Researcher: What surface does this nanobody cover on the bacterial FMN reductase RutF?

Target: MRLQTEFRNAMAKMGSAVSVITTDGPAGKYGFTASAVCSVTDQPPTLLVCMNRNSFANPHFKLNGTLCVNVLSGNHRDLSGIFASATLRSEQRFIHDSWQVLASGAPVLNSAIANFDCTIHEFHEVGSHTVFYCQVQAVRISESTCGLIYFNRRYHDLDG

Starting nanobody: DVQLVESGGGLVQAGGSLRLSCAASGFTINDYQMYWGRQAPGKGREWVSGIVSGSDDTAYASSVKGRFTISRDNAKNTLYLQMNNLKPEDTALYYCAKPNYPGAVGSGRGPELYWGQGTQVTVSS

Co-folded model of the target and the binder:
Amino acid sequence: MRLQTEFRNAMAKMGSAVSVITTDGPAGKYGFTASAVCSVTDQPPTLLVCMNRNSFANPHFKLNGTLCVNVLSGNHRDLSGIFASATLRSEQRFIHDSWQVLASGAPVLNSAIANFDCTIHEFHEVGSHTVFYCQVQAVRISESTCGLIYFNRRYHDLDG
Amino acid sequence: DVQLVESGGGLVQAGGSLRLSCAASGFTINDYQMYWGRQAPGKGREWVSGIVSGSDDTAYASSVKGRFTISRDNAKNTLYLQMNNLKPEDTALYYCAKPNYPGAVGSGRGPELYWGQGTQVTVSS
Repeated sequence: MRLQTEFRNAMAKMGSAVSVITTDGPAGKYGFTASAVCSVTDQPPTLLVCMNRNSFANPHFKLNGTLCVNVLSGNHRDLSGIFASATLRSEQRFIHDSWQVLASGAPVLNSAIANFDCTIHEFHEVGSHTVFYCQVQAVRISESTCGLIYFNRRYHDLDG
Repeated sequence: DVQLVESGGGLVQAGGSLRLSCAASGFTINDYQMYWGRQAPGKGREWVSGIVSGSDDTAYASSVKGRFTISRDNAKNTLYLQMNNLKPEDTALYYCAKPNYPGAVGSGRGPELYWGQGTQVTVSS
């Protein structure tokens, strides 16, 4: 078995929160479903997001310079699929829920269990992906305790 | 001082081509995201295209994709917009723009932009 395949199989065992990552600005409004989000530091509050370089939206994120991490709940399985779809246009994705704007201009999902509204501080290319280093400008937290987890290549609800 | 000076506009028949130039001074063009925008008579300013700092990654408004190409020449510190298969609806004052900082800082819709004075493109039918 090739290391690349072994790597993907092993990564499937690391349960991860599912988020919709969004942007808006001069280059337009876009979003995608991701689990590759990680806290970096809180001085200043900083997270990273990994995005496929071949995604149509990749240069739009770079050119807008903003993003929001919208952490999904167990009720968002359909929304997760909409923002992972290869065939839906950007406008068609955003009509499926309610959004606001905080500090950066990026769309903020009202129904998310948490939102990290960010500016993209810098980014680096690593193989097939861009790593965005994002400084958090505003946060929203829901009272909901039902998270959506991707584990073993399936969605799971996680009650807190 | 930061300056952006657009040139290369003019009158062209539909189906024709123009290349716009944006000569930048007071900063290194490759260190910044760079944009083209346009404003048609009686309309607001719209984004046309962008090129990512330090790379060849580009994006285009859907109305111009496949017809327009953004590029830059770092040795000349100049941004370009190659416009092919021009249509009457492309008639507008074209501007290049630079954000104040790498990435977006502050509030509202994306980065604050410094715009040039513009160059007029008129496409006759």

Modeller: It covers a helical stretch around target Lys62 and Leu63, with neighbouring loops and strands. Numbering is sequential along each chain, not by antibody convention. All structures and binding effects here are computed, not measured.

Researcher: Call the best design so far the template. How does a mutant with T58V in CDR2 and S107Y in CDR3 bind?

Modeller: About as the template does, by prediction, so neither replacement stays. Position 58 only grazes target Pro59 either way. Ser107 brushes target Ala103, and tyrosine finds no lasting contact.

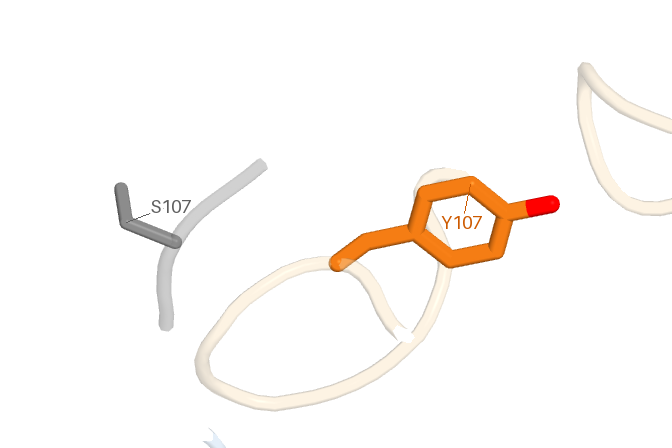
S107Y, with the old binder overlaid on the new pose, old side chain gray and new orange; target residues, elsewhere blue, are too distant to draw. The close-ups each come from a single predicted structure, whose polar contacts are dashed; the discussion ignores those that don't recur across predictions.

Researcher: Does Q33N in CDR1 compromise recognition?

Modeller: No, predicted recognition improves greatly, and this becomes the template. Gln33 rests against target Leu63 and hydrogen-bonds to the backbone of target Lys62. Asn33 does both and also bonds to the Leu63 backbone, suggesting that the shorter amide fits better. Elsewhere, binder Leu113 meets target Pro26, while binder Gly108 loses backbone bonds to target Ala103 and Gly105.

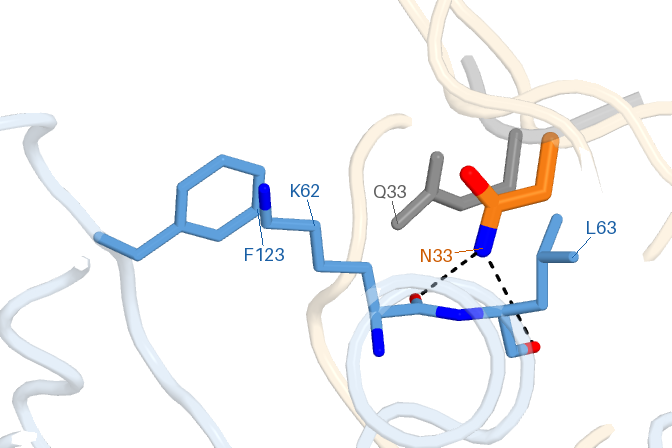
Q33N with target Lys62, Leu63 and Phe123.

Researcher: In what direction, if any, would I51L in CDR2 move binding?

Modeller: Predicted binding stays about level, so Ile51 remains. Both similar side chains only skim target Leu63.

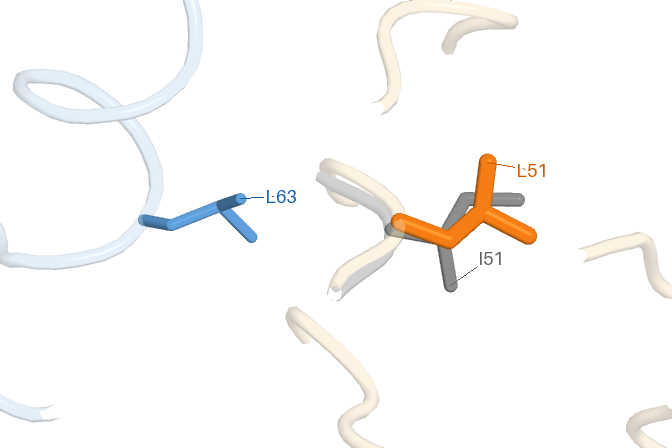
I51L with target Leu63.

Researcher: How does the G50S mutant, in CDR2, compare with the template?

Modeller: It is predicted to bind far more weakly. Gly50 lightly touches target Leu63, and with serine the nanobody cannot be placed reliably. There may be little room for a side chain here.

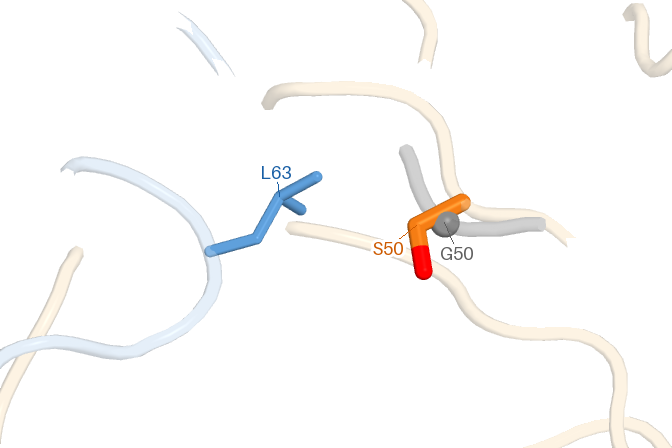
G50S with target Leu63.

Researcher: Does N33Y compromise recognition?

Modeller: Yes, severely, by prediction. Asn33 bonds to the target backbone at Lys62 and Leu63, whereas the mutant has no dependable pose. A bulky ring probably cannot reproduce that close polar fit.

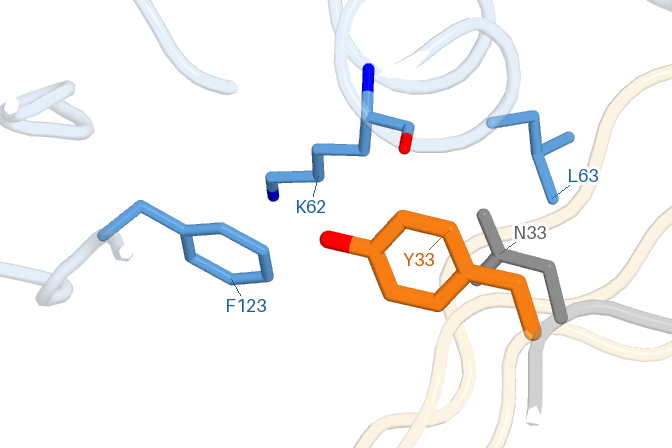
N33Y with target Lys62, Leu63 and Phe123.

Researcher: Which way, if any, would V105R in CDR3 move binding?

Modeller: Upward, in the prediction, and Arg105 joins the template. Like valine, it lies against target His121, while binder Ala104 gains contact with target Lys62. The loop may sit better, but no new salt bridge explains the gain.

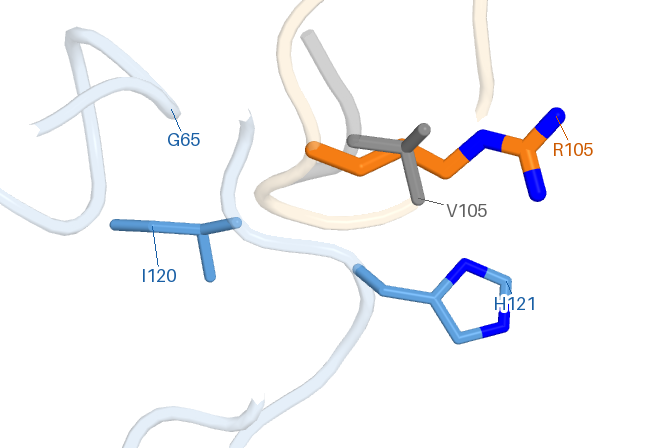
V105R with target Gly65, Ile120 and His121.

Researcher: How does the N33L mutant bind?

Modeller: Far more weakly than the template, as modelled. Leucine still contacts target Leu63, but its nonpolar side chain cannot make the bond that Asn33 retains to the target's Lys62 backbone. Binder Tyr35 also loses target Pro26, and binder Ala104 loses Lys62. A new backbone bond from binder Gly108 to target Ser104 apparently cannot compensate.

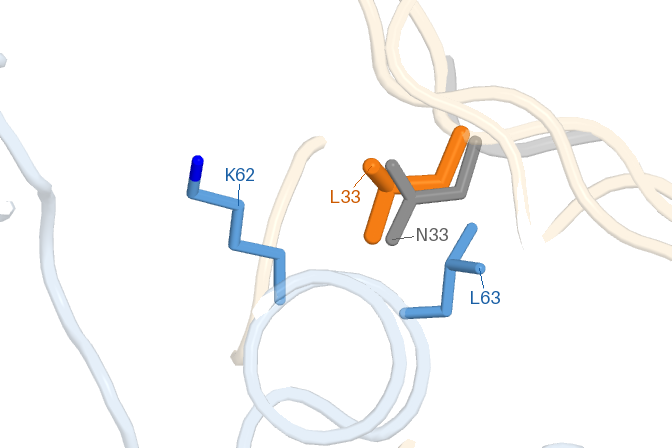
N33L with target Lys62 and Leu63.

Researcher: Does V52E in CDR2 compromise recognition?

Modeller: Yes, predicted recognition falls sharply. Val52 nestles against target Lys62, Leu63 and Phe123, and glutamate leaves the pose uncertain. Burying a charge in this largely nonpolar patch is probably costly, despite the nearby lysine.

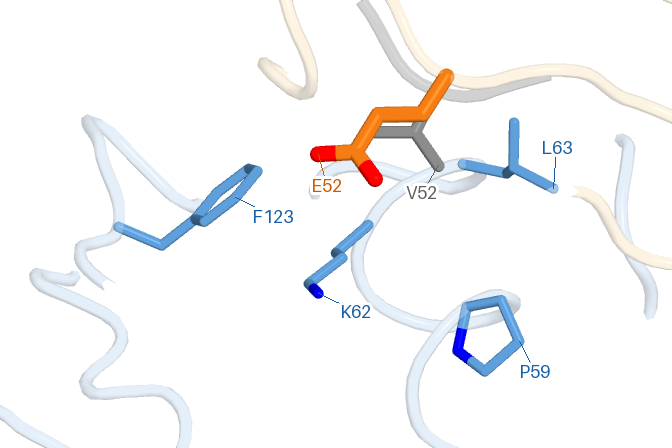
V52E with target Pro59, Lys62, Leu63 and Phe123.

Researcher: Where would Y35R in CDR1, together with G50M, take binding?

Modeller: Far downward, by prediction, and the pose changes. Tyr35 contacts target Pro26 and Leu63 and bonds to the latter's backbone; Arg35 bonds to the target's Lys62 backbone instead. Met50 presses on Lys62 and Leu63, where glycine hardly touches. Either the lost ring or the added bulk could be responsible.

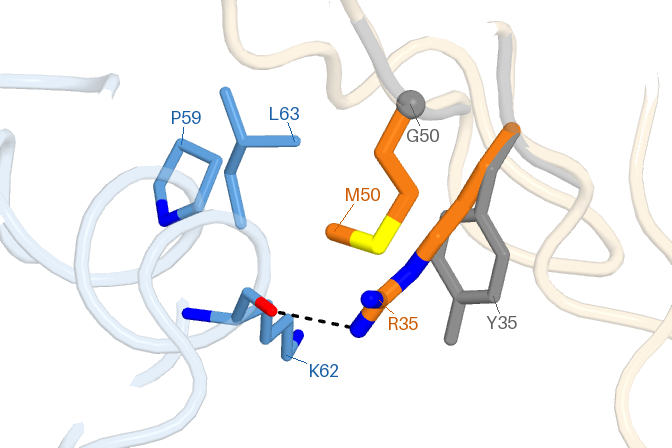
Y35R and G50M with target Pro59, Lys62 and Leu63, the old binder overlaid on the new pose.

Researcher: How does a mutant with A104V and P111Q, both in CDR3, compare?

Modeller: It is predicted to bind more tightly, and both replacements enter the template. Val104 keeps alanine's contacts with target Lys62 and Phe123 and also reaches target Ile120 and Glu122. Gln111 only brushes target Pro26, where proline sits snugly, and binder Gly110 loses a backbone bond to target Ser104. Valine's broader packing is a plausible cause, but neither replacement is tested alone.

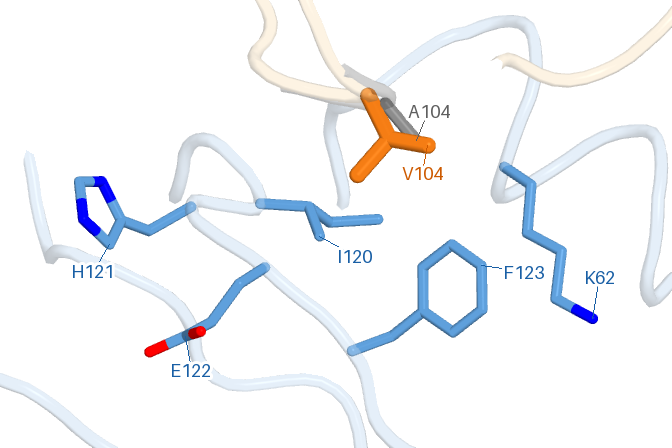
A104V with target Lys62, Ile120, His121, Glu122 and Phe123.

Researcher: Does N33D compromise recognition?

Modeller: Yes, the predicted loss is large. Aspartate matches asparagine's size and still touches target Leu63, but it lacks a side-chain hydrogen donor, and the bond to the target's Lys62 backbone disappears. Binder Val52 loses target Phe123, and binder Val104 loses Lys62. New salt bridges, from binder Asp57 to target Arg53 and binder Arg109 to target Asp24, do not rescue it, nor does Arg109's backbone bond to target Ser104.

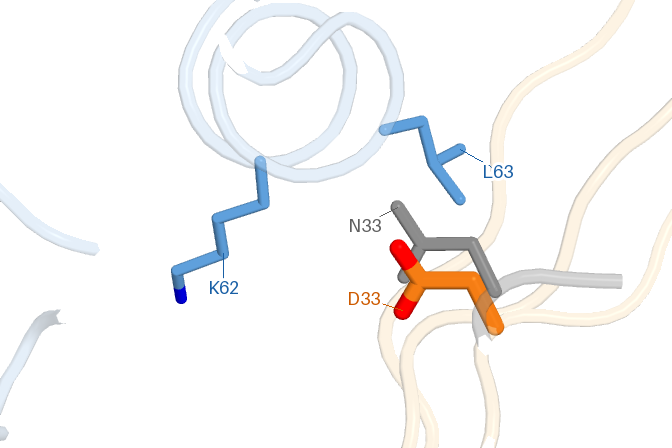
N33D with target Lys62 and Leu63.

Researcher: In what direction, if any, would N33Y with G106S in CDR3 move binding?

Modeller: Steeply downward, as computed. In the template, Asn33 and Gly106 bond to the backbone of target Lys62 and Gly65, respectively; the mutant has no trustworthy pose. Its earlier result suggests that N33Y could suffice for the loss, leaving serine's effect unknown.

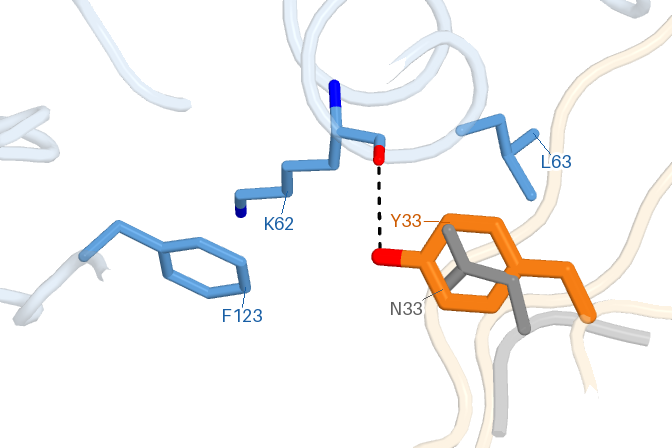
N33Y with target Lys62, Leu63 and Phe123.

Researcher: How does the G106A mutant bind?

Modeller: Much like the template, by prediction, so Gly106 stays. Alanine trades the backbone bond to target Gly65 for packing against it. Binder Gly108, Gln111 and Leu113 gain contacts with target Ser104, Asn64 and Pro26, respectively, while binder Val104 loses target Glu122. These shifts may cancel.

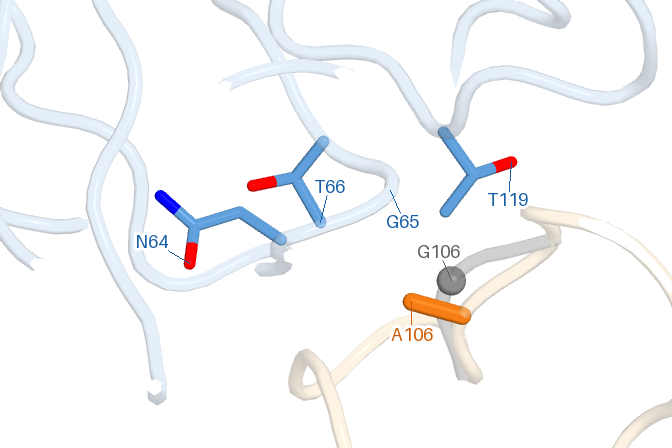
G106A with target Asn64, Gly65, Thr66 and Thr119.

Researcher: Does G54R in CDR2 compromise recognition?

Modeller: No, predicted recognition is essentially unaffected, and the template stands. Neither glycine nor arginine holds a contact with the target there.

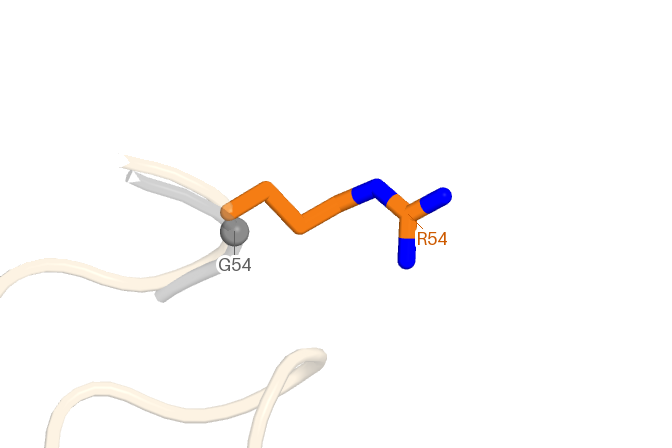
G54R, with no target residue close enough to draw.

Researcher: Which way, if any, would N33E with G108H in CDR3 move binding?

Modeller: Far downward, in the prediction, with no reliable placement. Glutamate cannot donate Asn33's bond to the target's Lys62 backbone, and histidine adds bulk where Gly108 skims target Ala103 and Ser104. Either could contribute.

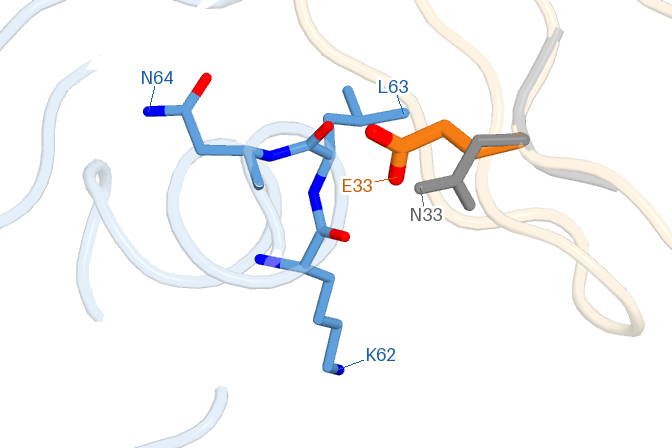
N33E with target Lys62, Leu63 and Asn64, the mutant overlaid on the template's pose.

Researcher: Which design is best overall?

Modeller: The one carrying Q33N, A104V, V105R and P111Q. It is predicted to bind far better than the start, with a confidently modelled interface.

Final nanobody: DVQLVESGGGLVQAGGSLRLSCAASGFTINDYNMYWGRQAPGKGREWVSGIVSGSDDTAYASSVKGRFTISRDNAKNTLYLQMNNLKPEDTALYYCAKPNYPGVRGSGRGQELYWGQGTQVTVSS

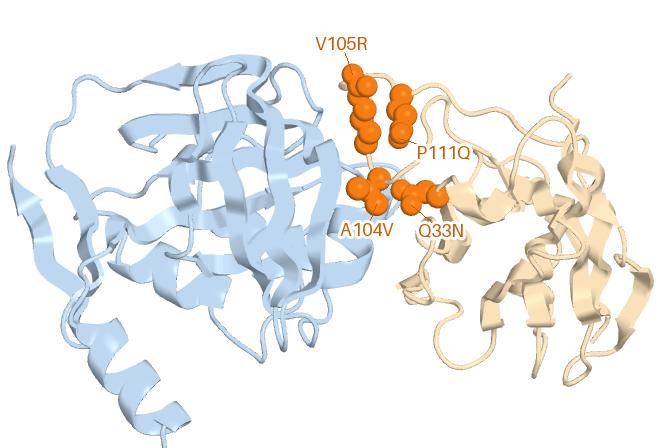
The final complex, target pale blue and binder pale orange, with side chains that differ from the start as orange spheres.

Researcher: What does this target want from a binder?

Modeller: The predictions favor a close fit around target Lys62 and Leu63. At binder position 33, that means a short, neutral amide bonding to the backbone. Small hydrophobic side chains at binder 52 and 104 meet target Lys62 and Phe123, and arginine is preferred to valine at 105, beside target His121. The binder's aromatic Tyr35 and framework Trp47 cover target Pro26, and its Asp57 forms a salt bridge with Lys62, though Trp47 and Asp57 are never varied.

The predictions argue against aromatic, nonpolar or acidic replacements at binder 33, glutamate at 52, serine in place of Gly50, and Y35R paired with G50M.